Interviewer: How does a small helical protein grip a sheet where greasy side chains lie among polar and charged ones? That is the problem at this site on a DUF4440 domain-containing protein from Alphaproteobacteria.

The target sequence is: MIVEEIHKVLEAKADALRRRSAEDMATLLHPDFVYVNAGGIKLDKAAYIDVGCISGKLIFRRQEVSELEVRQFDHVAVATMLLNDQFFSQLEGREVSGTYRSLCVFSKKDGRWRWIAGQTMRAPLP

The starting minibinder, 65 residues long, is: GDEDAELILELFIVAMIFKYGTEAGELTEEEKELYREAFRVLAKKLIARGKDDAVRAAAELGKPN

The predicted pose of the binder on its target:
């Protein structure tokens, strides 16, 4: 139940990235959103949307979630997962494929889960 | 905003860094102790807010294999 609800939010997030929909992404993110990317860069809501949807700094082809685990604490949900990403990076000038370990925190208000905070790191590979 | 969500995020981030950093051999003993202390401070705050279950869950997540 909770895993399915959070998985739907994560699927909507991946879809908004693929379509570069700033509008759809904005509906998924909490106003106080904060995120730390795999490079250690902190992004607020506006910066996250700009990087992933507007500026072309990252152009996502695919983000797939696996190993999703969700823990609920009243109106807060903590999700841990693997992300399998493919995107074009403007800074690197190339397509990037990678596997990342991600922690996402969601807050429920008015029957809706919004992504309020997250951190992603490169997953160790053999 | 959502103070509980923010504290829970920080607690779980500390736990994750400790677990995966230890498993990868990327943390010195000094760094491990810094993360243990950060966890204790955040846990104390969350327990005071009635979030003992979140602290227990984060502690379990943070155990290295």
């Amino acid at each position: 139940m909770i895993v399915e609800e959070i998985h739907k939010v994560l699927e909507a997030k991946a879809d908004a990235l693929r379509r570069r929909s700033a509008e759809d992404m904005a509906t998924l993110l909490h106003p106080d959103f904060v995120y730390v990317n795999a490079g250690g860069i902190k992004l607020d809501k506006a910066a996250y949307i700009d990087v992933g949807c507007i500026s072309g700094k990252l152009i996502f082809r695919r983000q797939e979630v696996s190993e999703l685990e969700v823990r609920q604490f009243d109106h807060v949900a903590v999700a841990t997962m693997l992300l399998n990403d493919q995107f074009f990076s403007q800074l690197e000038g190339r397509e990037v494929s990678g596997t990342y370990r991600s922690l996402c925190v969601f807050s429920k208000k008015d029957g809706r889960w919004r992504w309020i905070a997250g951190q992603t790191m490169r997953a160790p590979l053999p | 905003g959502d103070e509980d969500a923010e504290l829970i995020l920080e607690l779980f981030i500390v736990a994750m860094i400790f677990k995966y950093g230890t498993e990868a051999g990327e943390l010195t003993e000094e760094e491990k102790e810094l993360y243990r202390e950060a966890f204790r401070v955040l846990a104390k705050k969350l327990i005071a807010r009635g979030k003992d279950d979140a602290v227990r869950a984060a502690a379990e997540l943070g155990k290295p294999n």

Designer: It has to cover nonpolar surface without burying polar groups that lack partners. All structures and effects here are computed predictions, and real binding may differ.

Interviewer: The binder's E6, in helix 1, has no steady contact with the target. Is E6->F likely to harm binding?

Designer: No, it is predicted to help, and it enters the parent sequence, the best design so far. F6 lies against the target's V34, I116 and A117. Covering that nonpolar patch probably outweighs the loss of a backbone hydrogen bond from binder G1 to target D32.

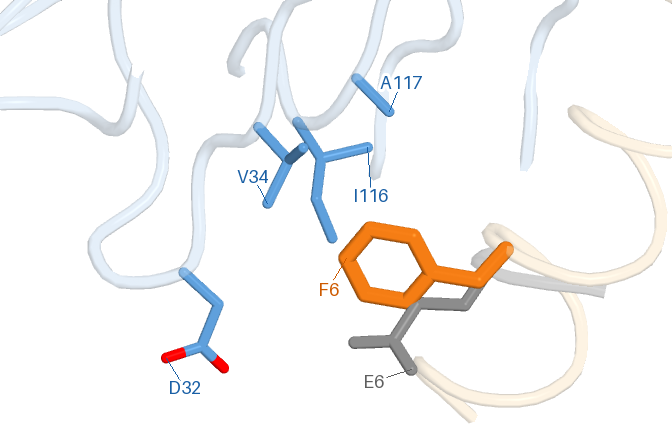
E6->F beside target D32, V34, I116 and A117, with the old side chain gray, the new one orange and target residues blue. The close-ups each come from a single predicted structure, whose polar contacts are dashed; some don't hold up in repeat predictions, and the text doesn't count them.

Interviewer: I17, further along that helix, also lacks a steady partner. Does I17->T reduce binding?

Designer: No, predicted binding increases, so the substitution is kept. T17 makes no lasting contact either, which leaves the gain unexplained.

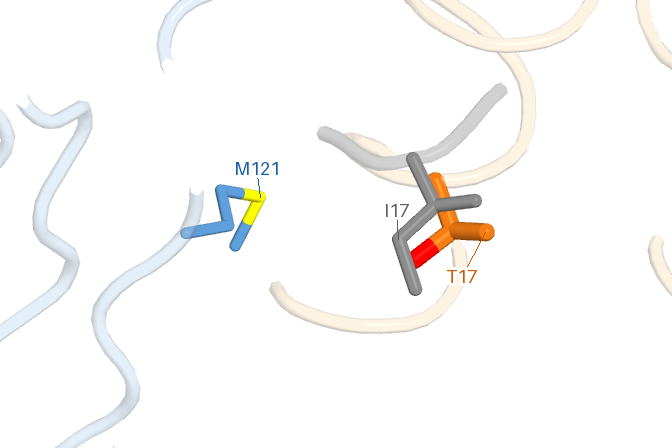
I17->T with target M121.

Interviewer: The binder's loop residue K51 forms a salt bridge with target D74. Could you tell me whether K51->Y is likely to hurt?

Designer: It should actually help, and it carries forward. Y51 gives up the salt bridge and rests against target F73. Aromatic packing may be worth more here than a charge pair competing with water.

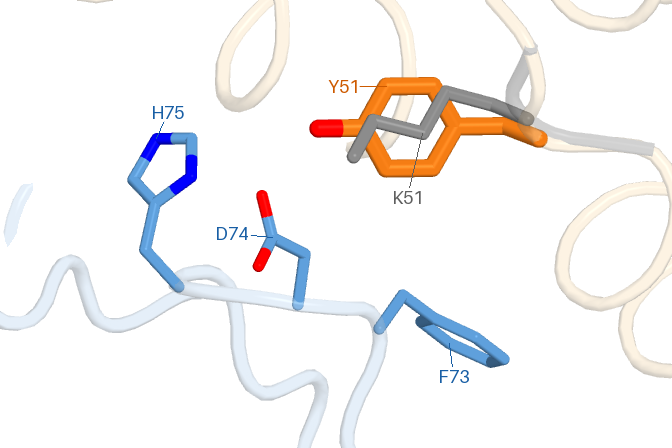
K51->Y with target F73, D74 and H75.

Interviewer: Is K19->R, at a helix 1 position with no steady target contact, likely to be harmful?

Designer: No, likely neutral, so the parent sequence stands. Arginine keeps the positive charge and finds no partner either.

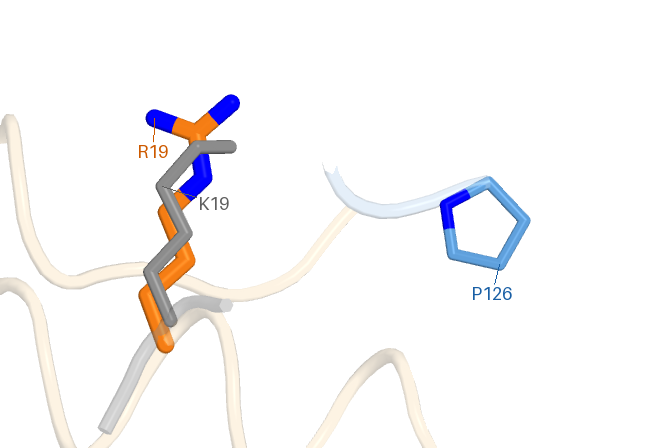
K19->R with target P126.

Interviewer: D2, in the binder's opening loop, leans on target H75 and hydrogen-bonds to both H75 and S107. Does D2->I reduce binding?

Designer: Yes, predicted binding falls sharply, and D2 stays. Isoleucine touches target D32 and I116, but its side chain cannot make hydrogen bonds. The binder's D4, A5 and F6 also lose contact with target H75, V76 and D32 respectively, suggesting that the aspartate anchors this whole end.

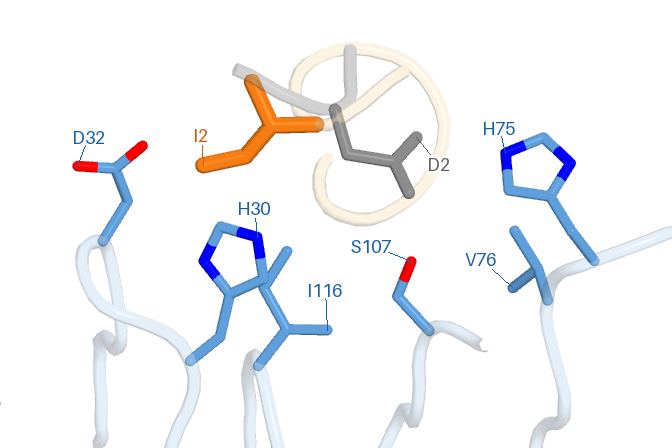
D2->I with target D32, H75, S107 and I116 among the residues drawn.

Interviewer: F18 in helix 1 has no regular contact with the target. Would F18->Y hurt the interaction?

Designer: No, it is expected to stay about the same, and F18 remains. The tyrosine doesn't engage the target either. Binder D4 slips off target H75 at no apparent cost.

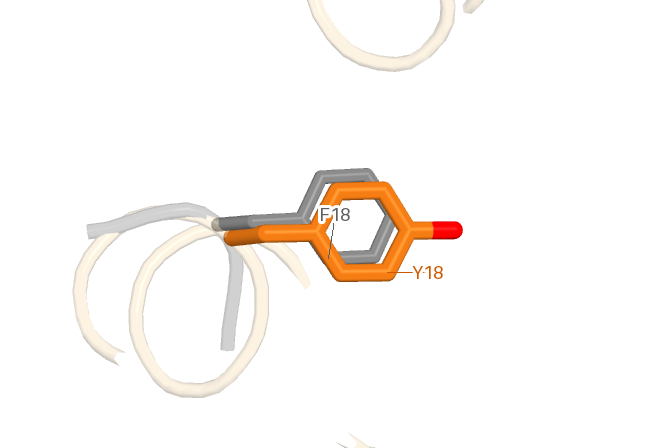
F18->Y, with no target residue near enough to draw.

Interviewer: F12 in helix 1 sits against the target's F73, V78 and L103. Is F12->I likely to be harmful?

Designer: Yes, likely very harmful, so it is dropped. I12 still meets V78 and L103 but loses F73, while binder M16 parts from target R101 and L103. A shorter, branched side chain probably cannot span the surface that the ring covers.

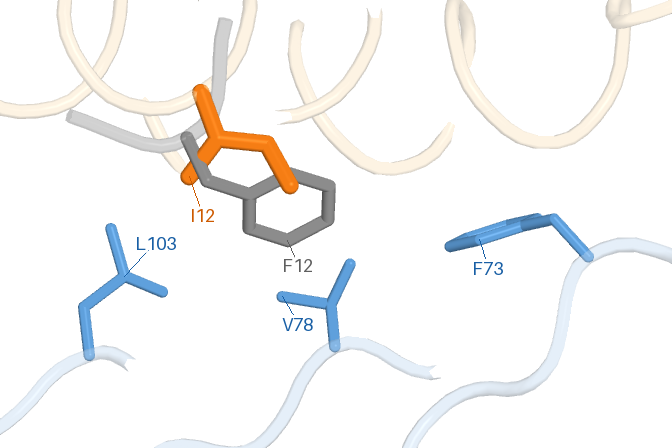
F12->I with target F73, V78 and L103.

Interviewer: The binder's G1 only grazes target D32. Does G1->R reduce binding?

Designer: No, modelled binding holds, and the parent sequence is unchanged. Arginine also just brushes D32, perhaps because the chain end is too mobile to sustain a salt bridge.

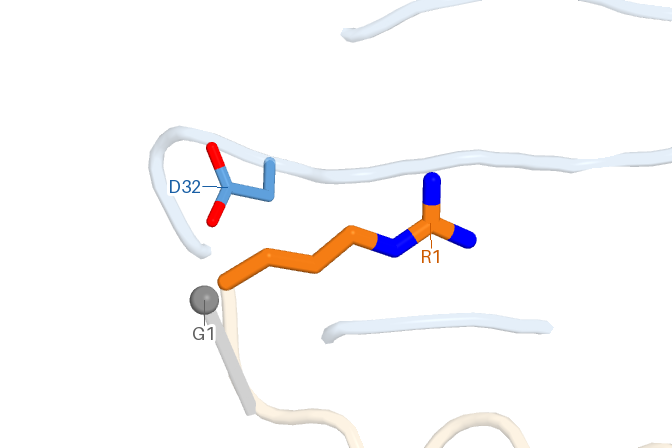
G1->R with target D32.

Interviewer: D4, early in helix 1, touches target H75. Could you say whether D4->S is likely to hurt?

Designer: Yes, it likely hurts, so D4 is retained. Serine loses H75, while binder L9 picks up target G118. Since the H75 contact also disappears harmlessly with F18->Y, its loss is an incomplete explanation. The negative charge might help stabilize the start of the helix.

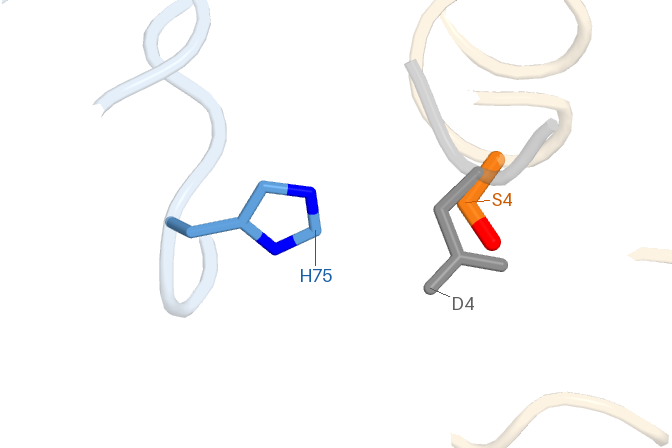
D4->S with target H75.

Interviewer: In the parent sequence, F6 now contacts target D32, V34, I116 and A117. Is the reversal, F6->E, likely to be harmful?

Designer: Yes, this step is predicted to weaken binding, and F6 stays. Glutamate holds none of those contacts, although binder G1 regains its backbone hydrogen bond to D32. Again, covering the patch seems to matter more than that bond.

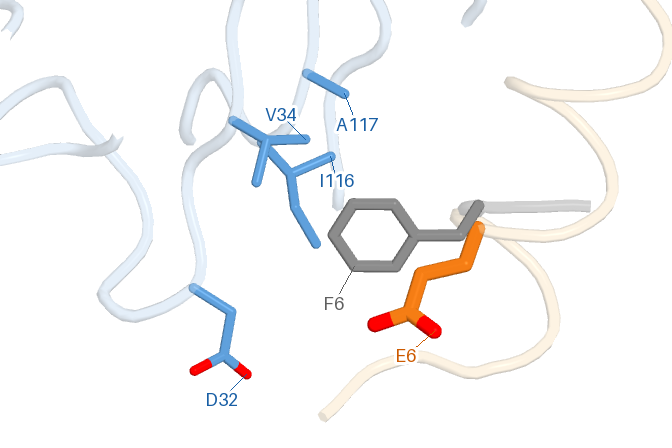
F6->E with target D32, V34, I116 and A117.

Interviewer: E23, late in helix 1, has no steady partner on the target. Does E23->D reduce binding?

Designer: No, it holds in the prediction, and E23 is left in place. The shorter acid has the same charge and likewise stays out of the interface.

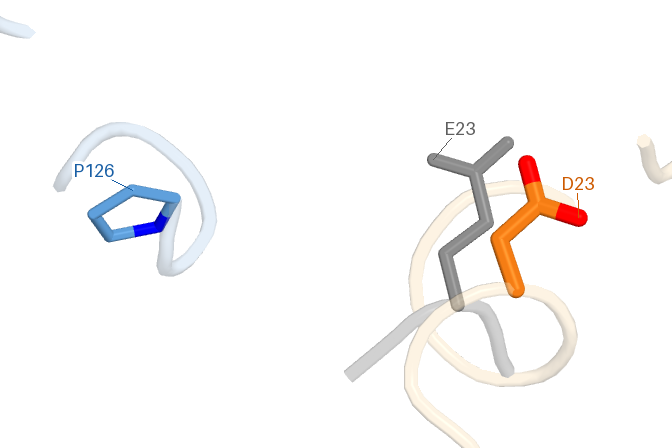
E23->D with target P126.

Interviewer: A54, in the binder's helix 3, nestles against target F73. Would you expect A54->F to hurt?

Designer: Yes, it is predicted to hurt badly and is not adopted. The binder takes a different pose, with F54 against target V76 and V105. The original arrangement probably has no room for the ring.

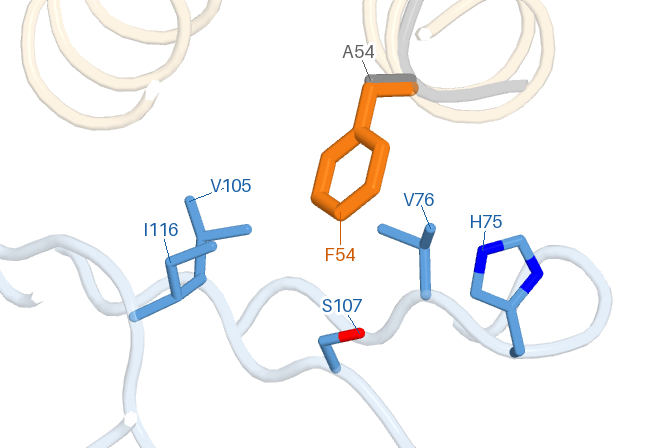
A54->F, with the old binder laid onto the new pose, near target H75, V76, V105, S107 and I116.

Interviewer: Back at the binder's F12, with its contacts to target F73, V78 and L103, is F12->Q likely to be harmful?

Designer: Yes, the predicted loss is large, so F12 remains. Glutamine keeps V78 and L103 but misses F73. Binder M16 loses target R101, and G1 recovers its hydrogen bond to target D32. Both a polar and a greasy replacement fall short, which points to the ring's size and shape.

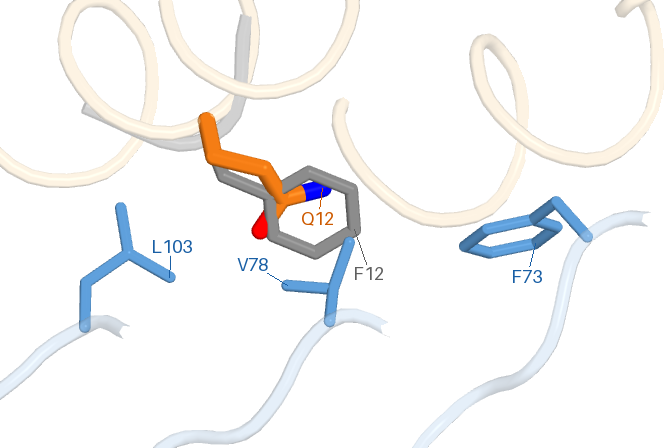
F12->Q with target F73, V78 and L103.

Interviewer: Does E23->F, at that unengaged helix 1 position, reduce binding?

Designer: No, computed binding is about level, and the parent sequence keeps E23. The ring finds no steady contact, and a hydrophobic group presumably helps only where it has something to cover.

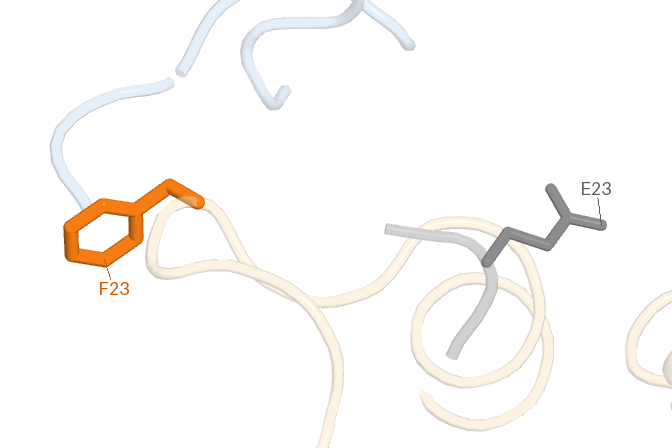
E23->F, with the old binder laid onto the new pose and no target residue near enough to draw.

Interviewer: Could you tell me whether A54->S, where the binder's alanine meets target F73, is likely to hurt?

Designer: The interaction probably stays the same, so A54 remains. Serine still touches F73, and binder I8 now reaches it too. It seems small enough to fit.

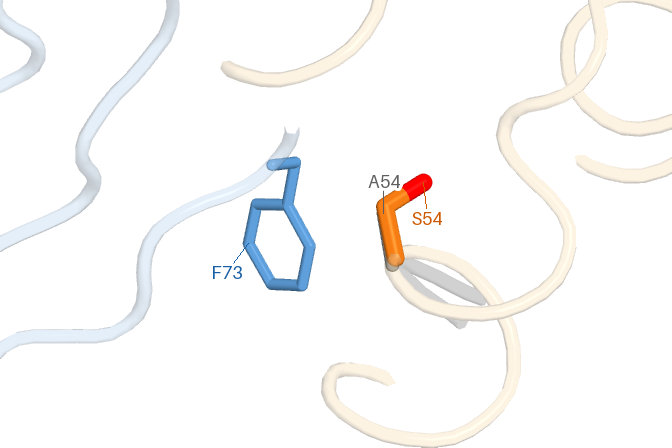
A54->S with target F73.

Interviewer: Is A54->I, at that same contact with target F73, likely to be harmful?

Designer: Yes, likely severely so, and it is set aside. The prediction cannot place the binder reliably, so there are no contacts to interpret. Crowding is a plausible cause, given that serine is tolerated and phenylalanine is not.

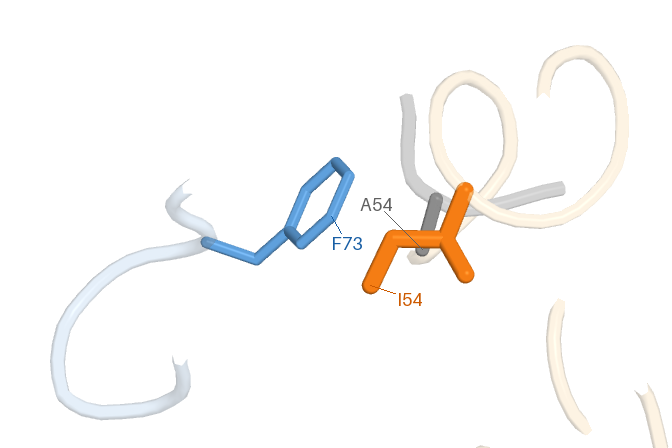
A54->I with target F73.

Interviewer: L9 in helix 1 lies on the target's L103, V105 and A117. Does L9->A reduce binding?

Designer: No, predicted binding increases, and the substitution joins the parent sequence. A9 touches only V105, and binder D4 leaves target H75. However, the binder's I8, Y20 and Y51 gain contacts with target F73, M121 and D74 respectively. The smaller side chain may let the binder settle better across the sheet.

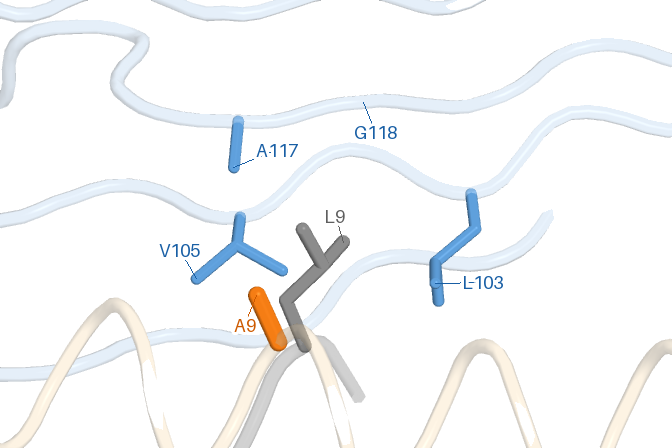
L9->A with target L103, V105, A117 and G118.

Interviewer: Which design comes out best overall?

Designer: The one carrying E6->F + L9->A + I17->T + K51->Y. It is predicted to bind far better than the start, with a confidently modelled interface.

Its sequence is: GDEDAFLIAELFIVAMTFKYGTEAGELTEEEKELYREAFRVLAKKLIARGYDDAVRAAAELGKPN

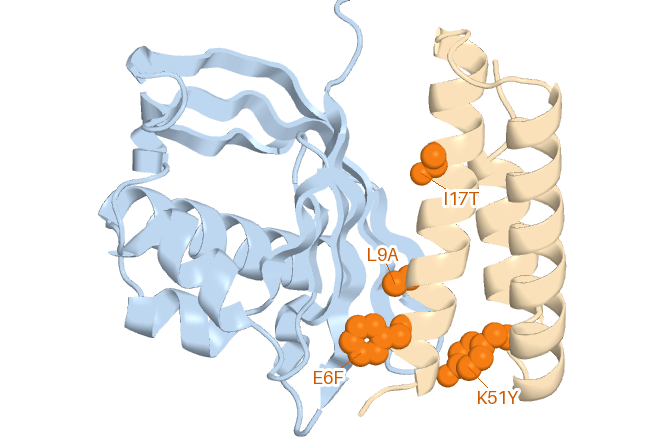
The whole final complex, with the target pale blue, the binder pale orange and side chains that differ from the start as orange spheres.

Interviewer: So what does this target want from a binder?

Designer: The predictions favor a helix laid across the sheet, with an aromatic ring at binder position 6 covering target V34 and I116, and another at 12 spanning target F73, V78 and L103. Between them, position 9 does better with alanine than leucine. At one end, they favor binder D2 hydrogen-bonding to target H75 and S107, and aspartate over serine at 4. At the other, the binder's M16 and Y20 meet target R101 and M121, though no step tests them.

Around target F73, they favor tyrosine over lysine at binder position 51 and a small residue, alanine or serine, at 54. Substitutions outside the interface mostly change little, apart from the unexplained preference for threonine at 17. The changes to avoid, by these predictions, are removing the hydrogen bonds at 2, losing the ring at 6 or 12, and adding bulk at 54.